# Mutating a minibinder against a Lactiplantibacillus HNH endonuclease

The target was a NUMOD4 motif-containing HNH endonuclease from Lactiplantibacillus.

Target sequence: MKEVWKKIRGYTGYEVSNLGRIKSNGRKIIQSNGHPMTLPSKILKLCVSDRGYLYVVLTENKKHNTKRVHRLVAEAFIQNPYNKPQVHHINHVKSDNRADNLMWVTSKENVSFEQDRTFYIRDSHGRFLNVRVRGEDKMVFVLSDNNAVIAVFSNKENARTARKKLRDQEIKITAVPFCHSAKLN

Starting binder sequence: SPPLLIYPIPLLEGSQINVVARADADPDLLRRLGELVDRARAARSPEEEERVLDQIYEVMRGLIAPARQ

Folding the sequences together gives this model.
């Protein structure tokens, strides 16, 4: 596949390629001595999120904006006639941002293709509350009031802070492990 | 029993909060909760995020208060 570059909407100093690369464009400047100079274009280093997505920081009007690379590629190279909100990696490799590996999806379609961890929490009446948490968290921390679930946290310290700020000694914190329900056969 | 509403809030440090409310709770509080959750998702600094979360906790206190007899 030949590499093709397109301008990034809203960021006049940058382009995105169909191979998932980002570059800063070359530009002319006036040096302190008054002489013109041409700065060359440069391929930007990409950062990796905790979830494995590639991102880059782009600057426009002195503001720094974090942009997800797969969205930049899809916005530039993939038509979205139905205005679908999300971008899916066809081969499930979050660092593989080639345009031919991306597709626009609805939230429903994305759930079908990519799986977060679902935690199953039973309330005092036996009803399941299904809480989706991104990543590989092994535990969630459930705040309850008289066995009614009021919040679910993926971080224990945040659960403790919230309990203090709710100022109610009857609120309990319960740790709930991830259940491997996908092994049910 | 009335259905439960789940308001997911991804935090800047990478963890997640899910606020749970009854669908038949006070509609003014539910509307306020939804607005605050949107603001928390849009926060750009830890200080802004914490300020919005504190307001969410105040709304949650109103949601879990005992009903009058």
């Amino acid at each position: 596949m030949k590499e093709v570059w397109k301008k990034i909407r809203g960021y006049t100093g940058y382009e995105v390629s169909n191979l998932g690369r980002i570059k800063s464009n070359g530009r002319k400047i006036i040096q302190s001595n008054g002489h013109p100079m041409t700065l060359p274009s440069k391929i930007l280093k990409l950062c990796v999120s905790d979830r494995g997505y590639l991102y880059v920081v782009l600057t426009e009007n002195k503001k720094h904006n974090t942009k997800r690379v797969h969205r930049l590629v899809a916005e530039a190279f993939i038509q979205n006639p139905y205005n679908k909100p999300q971008v899916h990696h066809i081969n499930h490799v979050k660092s593989d941002n080639r345009a031919d590996n991306l597709m626009w999806v609805t939230s429903k379609e994305n759930v079908s293709f990519e799986q977060d961890r679902t935690f199953y929490i039973r309330d005092s009446h036996g009803r399941f509350l299904n809480v989706r948490v991104r990543g590989e968290d092994k535990m969630v921390f459930v705040l309850s009031d008289n066995n009614a679930v009021i919040a679910v946290f993926s971080n224990k310290e945040n659960a403790r802070t919230a309990r203090k700020k709710l100022r109610d000694q009857e609120i309990k914190i319960t740790a709930v492990p991830f259940c491997h329900s996908a092994k049910l056969n | 029993s009335p259905p439960l509403l789940i308001y997911p809030i991804p935090l800047l440090e990478g963890s997640q909060i899910n606020v749970v409310a009854r669908a038949d709770a006070d509609p003014d509080l539910l509307r306020r909760l939804g607005e605050l959750v949107d603001r928390a998702r849009a926060a750009r600094s830890p200080e802004e995020e914490e300020r919005v979360l504190d307001q969410i906790y105040e709304v949650m206190r109103g949601l879990i208060a005992p009903a009058r007899q």

Every structure described here, and every gain, loss or lack of change, was computed rather than measured.

1. The starting binder, as the first incumbent, received Q16→M in its second strand. Q16 had rested against target V133 and hydrogen-bonded to the target backbone at R132 and S154. Predicted binding was essentially unchanged, and the mutation was not kept. Methionine lay against R132 and preserved the main-chain bonds to S154, perhaps offsetting the lost side-chain bond.

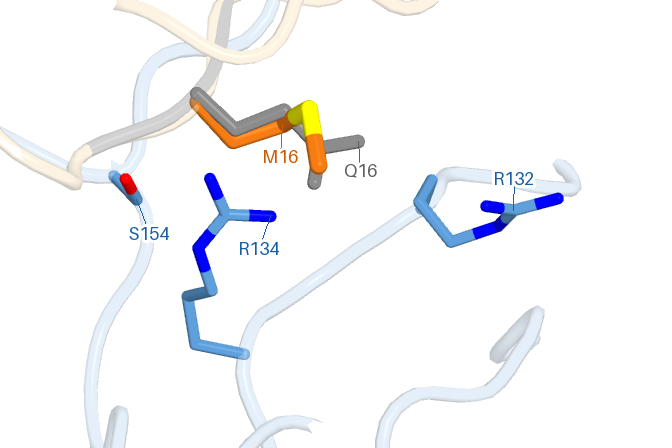
Q16→M near target R132, R134 and S154, with the old side chain gray, the new one orange and target residues blue. Only one of the repeated predictions is pictured each time, with dashes for its possible hydrogen bonds; the discussion ignores those that don't recur across predictions.

2. I6→Q/Y57→K changed a first-strand residue that touched target L129 and a second-helix residue that lay against target A162 and K165. Predicted affinity decreased sharply. No reliable complex emerged, possibly because both mutations put polar ends where nonpolar surfaces had met.

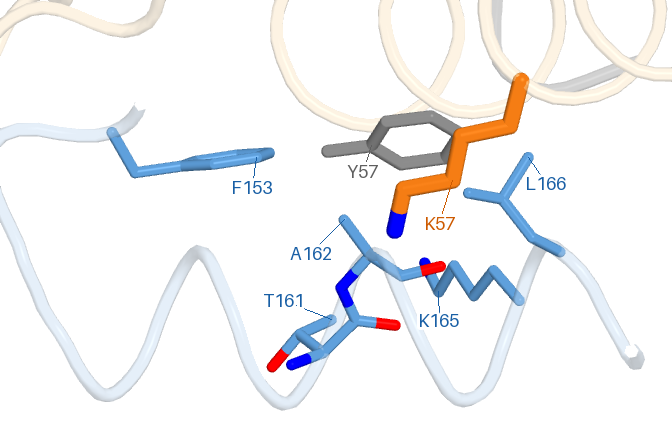
Y57→K, overlaid on the earlier pose beside target A162, K165 and L166.

3. S15→H/Y57→V replaced the binder serine that hydrogen-bonded to target N158, along with the tyrosine on target A162 and K165. This design was predicted to bind far worse than the incumbent. Its placement was uncertain, and either mutation could have been responsible.

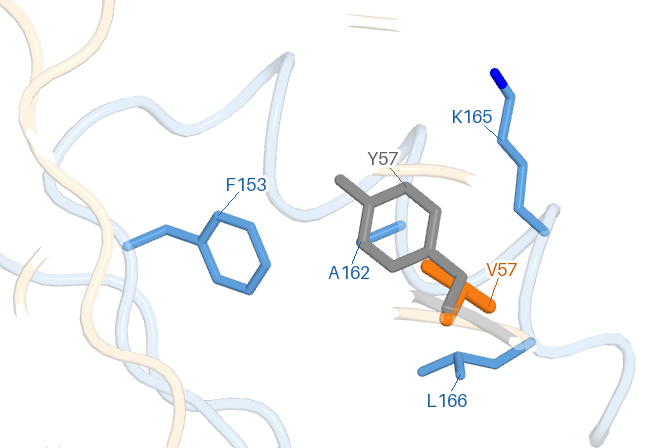
Y57→V, overlaid on the earlier pose near target F153, A162 and K165.

4. S15→Y alone exchanged the binder's small hydrogen-bond partner for target N158 for an aromatic residue. The predicted effect was strongly negative. The binder could not be placed reliably, suggesting that this site had little room for a ring.

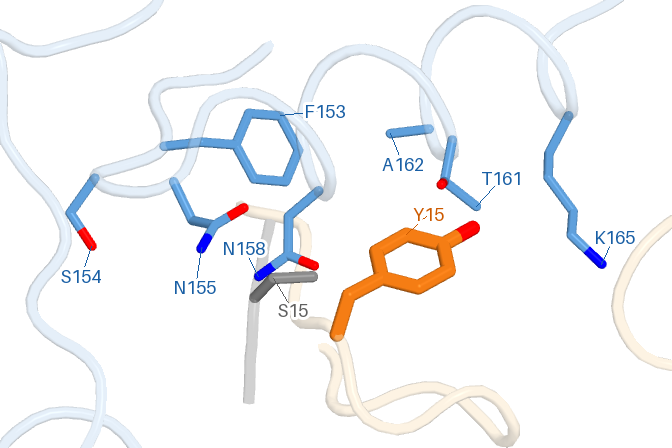
S15→Y among target S154, N155, N158 and T161.

5. In I6→F/Y57→I, the binder residues touching target L129 and target A162 and K165, respectively, both received hydrophobic replacements. The modelled interaction became much weaker. No dependable arrangement was found, so hydrophobicity alone apparently did not suffice at one or both sites.

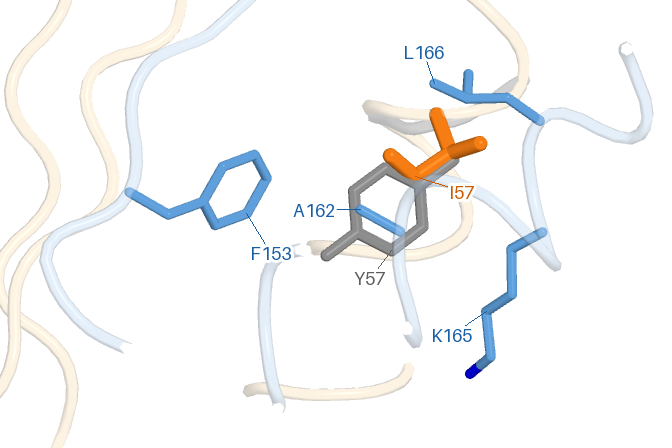
Y57→I, superimposed on the earlier pose by target A162, K165 and L166.

6. I6→Q/I17→Q put amides in place of the binder isoleucines that contacted target L129 and F153. Predicted binding was far weaker, with no trustworthy complex to inspect. Burying an amide without a hydrogen-bond partner is costly, which may have mattered at either position.

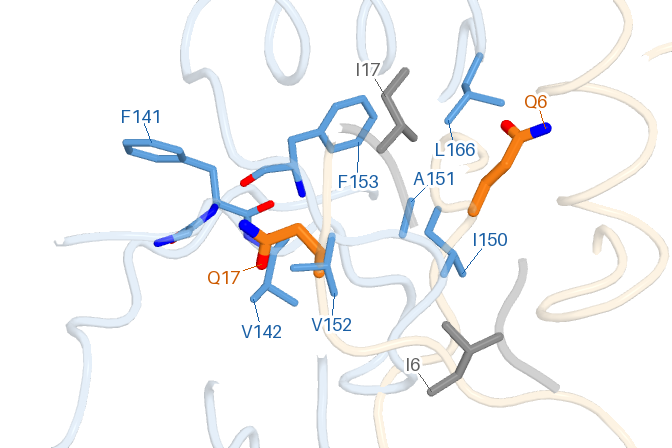
I6→Q/I17→Q on the earlier pose, with target I150, V152, F153 and L166.

7. R44→N altered a binder loop residue that had no consistent contact with the target. The predicted effect was neutral, and the starting binder remained the incumbent. Asparagine found no lasting partner either, as might be expected outside the interface.

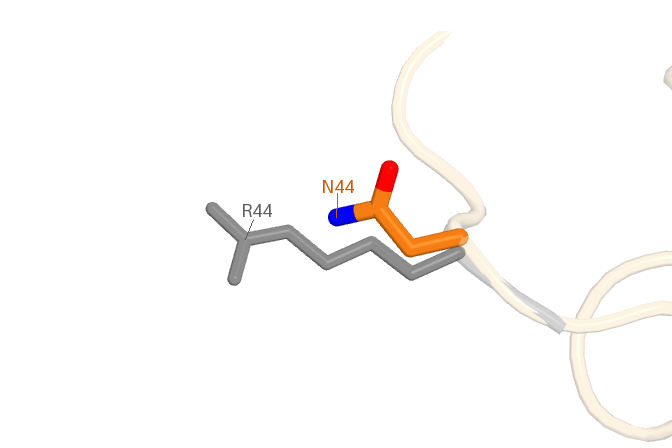
R44→N, with no target residue near enough to be drawn.

8. L4→Y/A67→R changed a first-strand leucine that touched target L129 and a second-helix alanine with no regular partner. Predicted affinity increased, and this design became the incumbent. Y4 kept the L129 contact, lay against target R127 and hydrogen-bonded to target D123, while R67 only grazed target A148 and I150. Binder P2 lost its backbone bond to R127. Tyrosine, offering both a ring and a hydroxyl, seemed the likelier contributor, although this pair could not establish that.

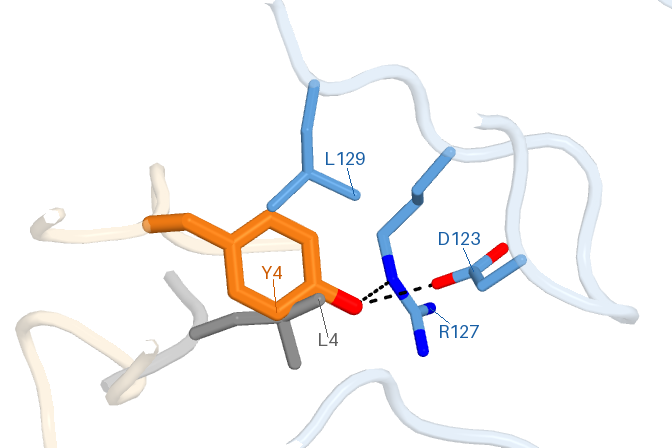
L4→Y beside target D123, R127 and L129.

9. R22→S removed a positive charge in the binder's second strand that sat near the similarly charged target R127. The modelled interaction weakened greatly. Serine made no persistent contact, and the binder shifted on the target. Relieving repulsion would ordinarily help, so the contacts did not explain this result.

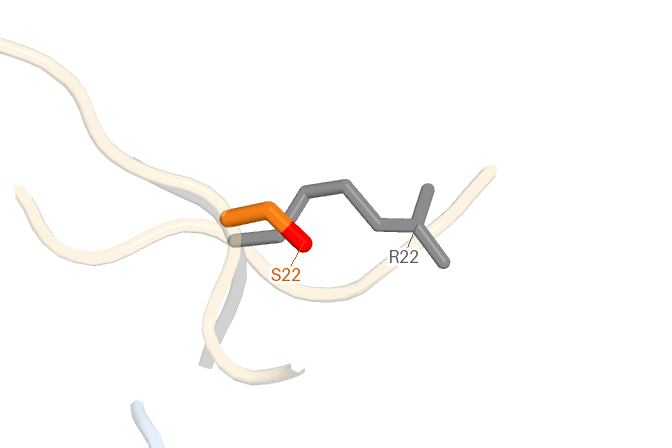
R22→S, with no target residue within drawing range.

10. V20→I enlarged a second-strand residue that touched target L129, V149, I150 and A151 and paired with the backbone of I150. The design was predicted to bind better and became the incumbent, carrying Y4 and R67 forward. Isoleucine retained the pairing and traded L129 for target V152, its extra carbon probably filling the nonpolar surface more fully. Elsewhere, binder R61 gained a hydrogen bond to the backbone of target K165, and binder R68 a salt bridge with target E170.

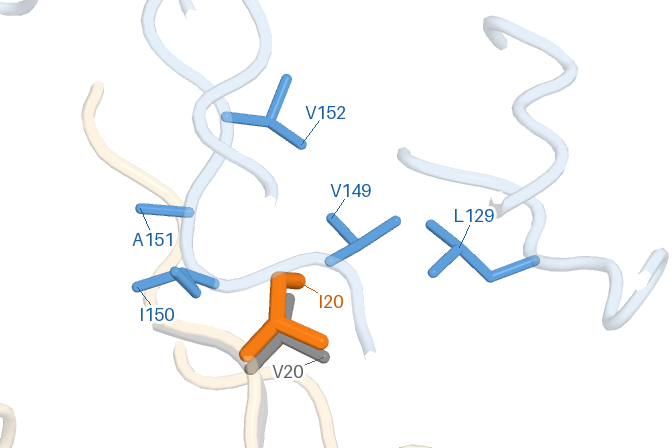
V20→I with target L129, V149, I150, A151 and V152.

11. Q16→K/R22→Q replaced the binder glutamine bonded to the backbone of target R132 and R134, and the arginine near target R127. Predicted affinity fell steeply. K16 kept only the main-chain bonds to target S154, and Q22 brushed target A148. The binder moved, and its Y4 lost contact with target D123, R127 and A148. The shift resembled that seen with R22→S, although lysine may also have contributed.

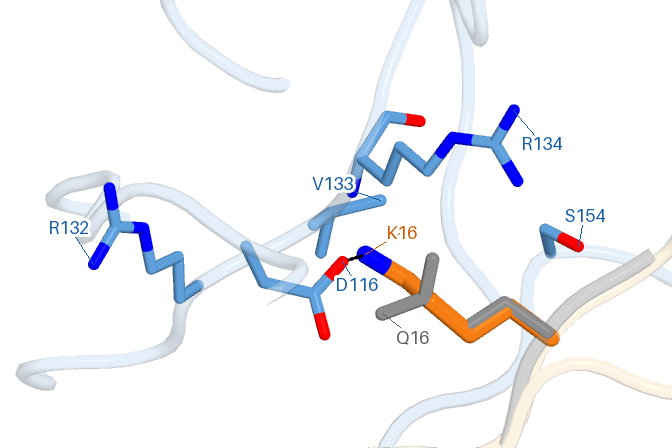
Q16→K near target D116, R132, R134 and S154.

12. Y4→L reverted the binder tyrosine, which by now touched target D123, R127, L129, A148 and V149 and hydrogen-bonded to D123 and the V149 backbone. Predicted binding was weaker. Leucine reached only L129, and binder I20 lost some packing. Because R67 remained, this design isolated the value of tyrosine, which probably lay in its reach and hydrogen bonding.

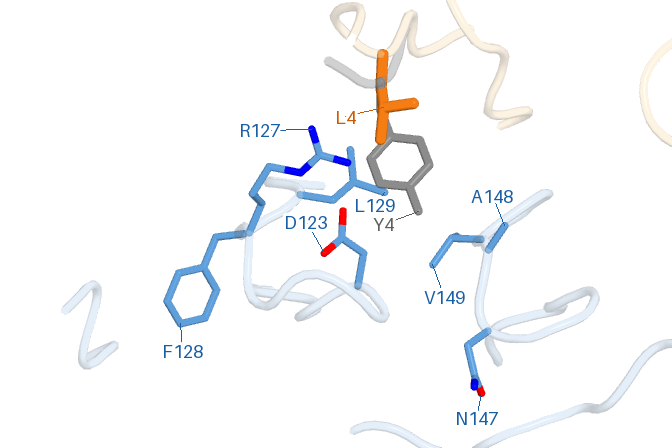
Y4→L among target D123, R127, L129, A148 and V149.

13. Q16→R/N18→S changed the second-strand residues that bonded to the backbone of target R132 and R134 and rested on target V131, respectively. The predicted effect was large and negative. Main-chain pairing survived and R16 formed a salt bridge with target D116, but those earlier contacts disappeared, and binder Y4 parted from target A148 and V149. The added charge pair apparently could not repay these losses.

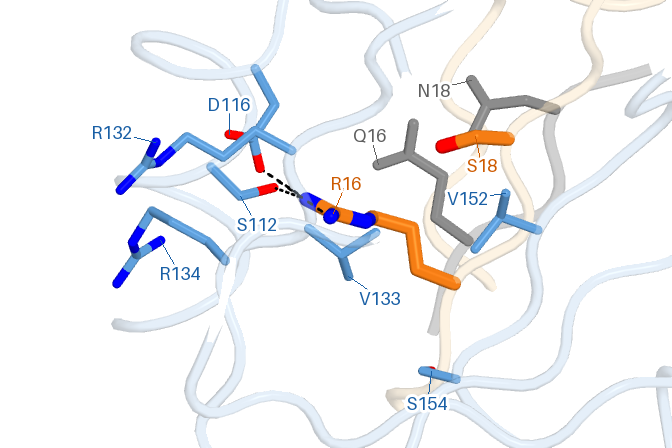
Q16→R/N18→S with target D116, R132, R134, V152 and S154.

14. Y4→L/V19→I removed the binder tyrosine bonded to target D123 and V149 and enlarged a valine that only skimmed target I150 and A151. The design was predicted to bind worse. L4 touched just target R127, and I19 remained marginal. The loss of tyrosine, already unfavorable alone, plausibly accounted for the decline.

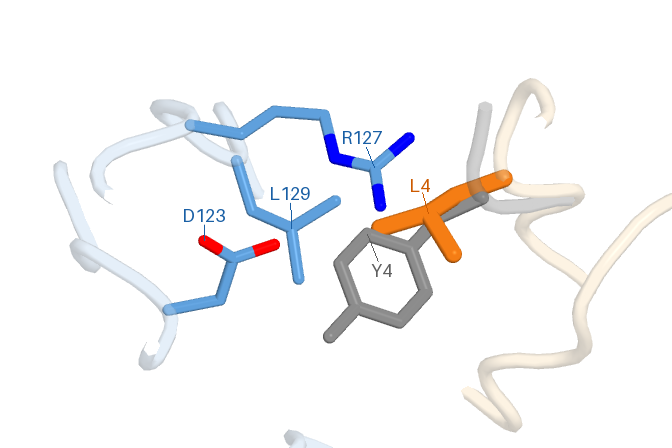
Y4→L beside target D123, R127 and L129.

15. R22→W/D54→G replaced the binder arginine near target R127 and a second-helix aspartate that formed a salt bridge with target K165. Predicted binding was much weaker, and no credible complex resulted. Glycine removed the charge and may have loosened the helix, but losing R22 had also been costly by itself.

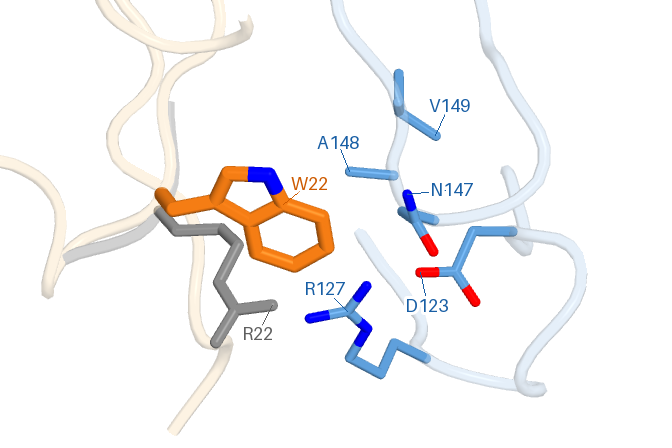
R22→W, overlaid on the earlier pose near target D123, R127 and A148.

16. Y57→N alone substituted a small amide for the binder ring lying on target A162 and K165. Predicted affinity decreased greatly. The binder again had no well-defined placement, as in every design lacking Y57. The broad ring probably covered the alanine and the lysine's hydrocarbon stem in a way the replacements could not.

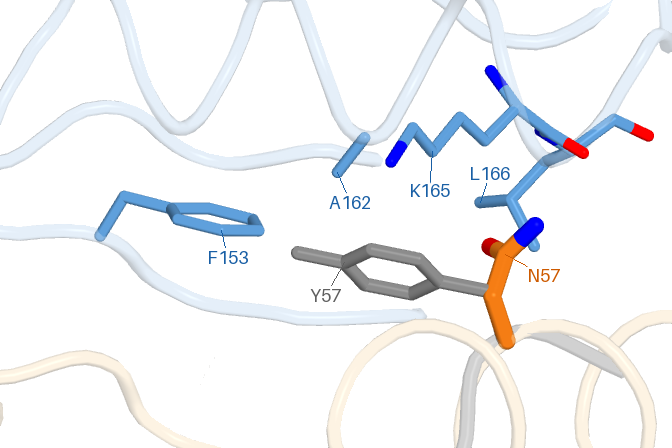
Y57→N, superimposed on the earlier pose with target F153, A162, K165 and L166.

17. R61→K changed a second-helix arginine that bonded to the backbone of target K165, touched target L166 and lay near the positive target R167. The modelled interaction became weaker. Lysine kept the packing and the nearby like charge but lost the hydrogen bond, and binder Y4 lost its hold on target A148 and V149. Arginine's longer reach and guanidinium group seemed to matter beyond its charge.

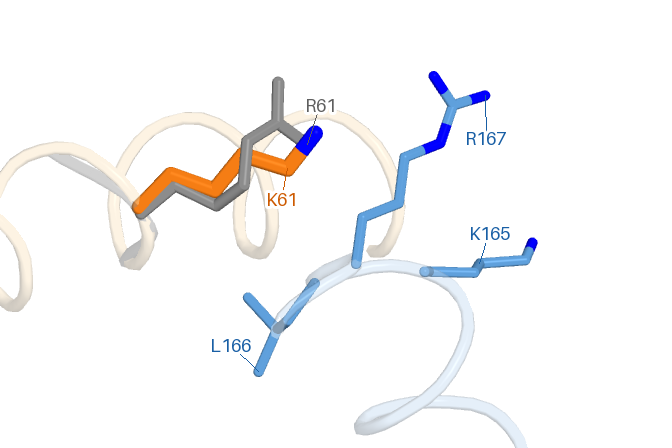
R61→K next to target K165, L166 and R167.

18. R44→H altered the binder loop residue that now lightly brushed target Q79 and A99. Predicted affinity stayed about level, so the incumbent was retained. Histidine grazed only Q79, again suggesting that this position contributed little.

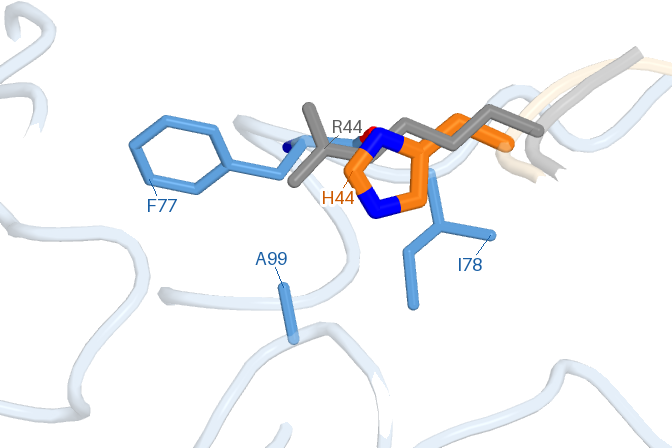
R44→H near target F77, I78 and A99.

The best design overall was design 10, carrying L4→Y/V20→I/A67→R. It was predicted to bind far better than the starting binder, and its interface was modelled with confidence.

Final binder sequence: SPPYLIYPIPLLEGSQINVIARADADPDLLRRLGELVDRARAARSPEEEERVLDQIYEVMRGLIAPRRQ

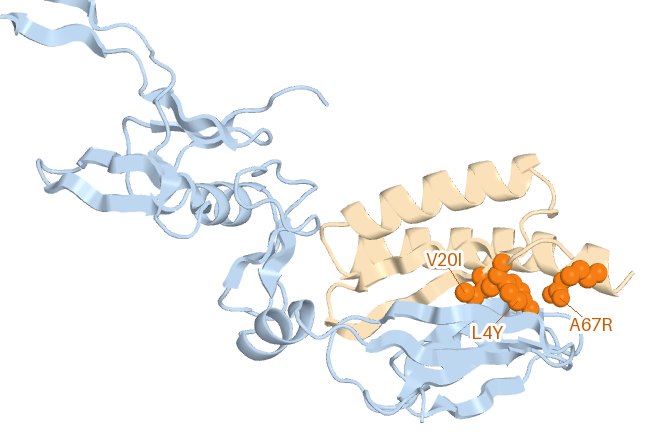
The final complex, with the target pale blue, the binder pale orange and side chains that differ from the start as orange spheres.

Against this target, the predictions favored a binder strand whose positions 16, 18 and 20 paired with the backbone of target S154, V152 and I150. Along it, they favored a small serine at 15 and isoleucine over valine at 20, with a nonpolar I17 on target F153. Position 16 accepted glutamine or methionine, whereas positive residues there appeared only in unfavorable double mutants. On the binder's first strand, tyrosine at 4 suited the mixed polar and nonpolar patch around target D123 and L129.

On the binder's second helix, the predictions favored Y57 against target A162 and K165, and arginine over lysine at 61. Binder E50 and D54 supplied acidic partners for K165, while binder R68 met target D145, D168 and E170. Binder position 44 tolerated both replacements tried. The changes to avoid, by these predictions, were a bulky residue at 15, the loss of either Y4 or Y57, and the replacement of R22, despite its apparently unfavorable charge.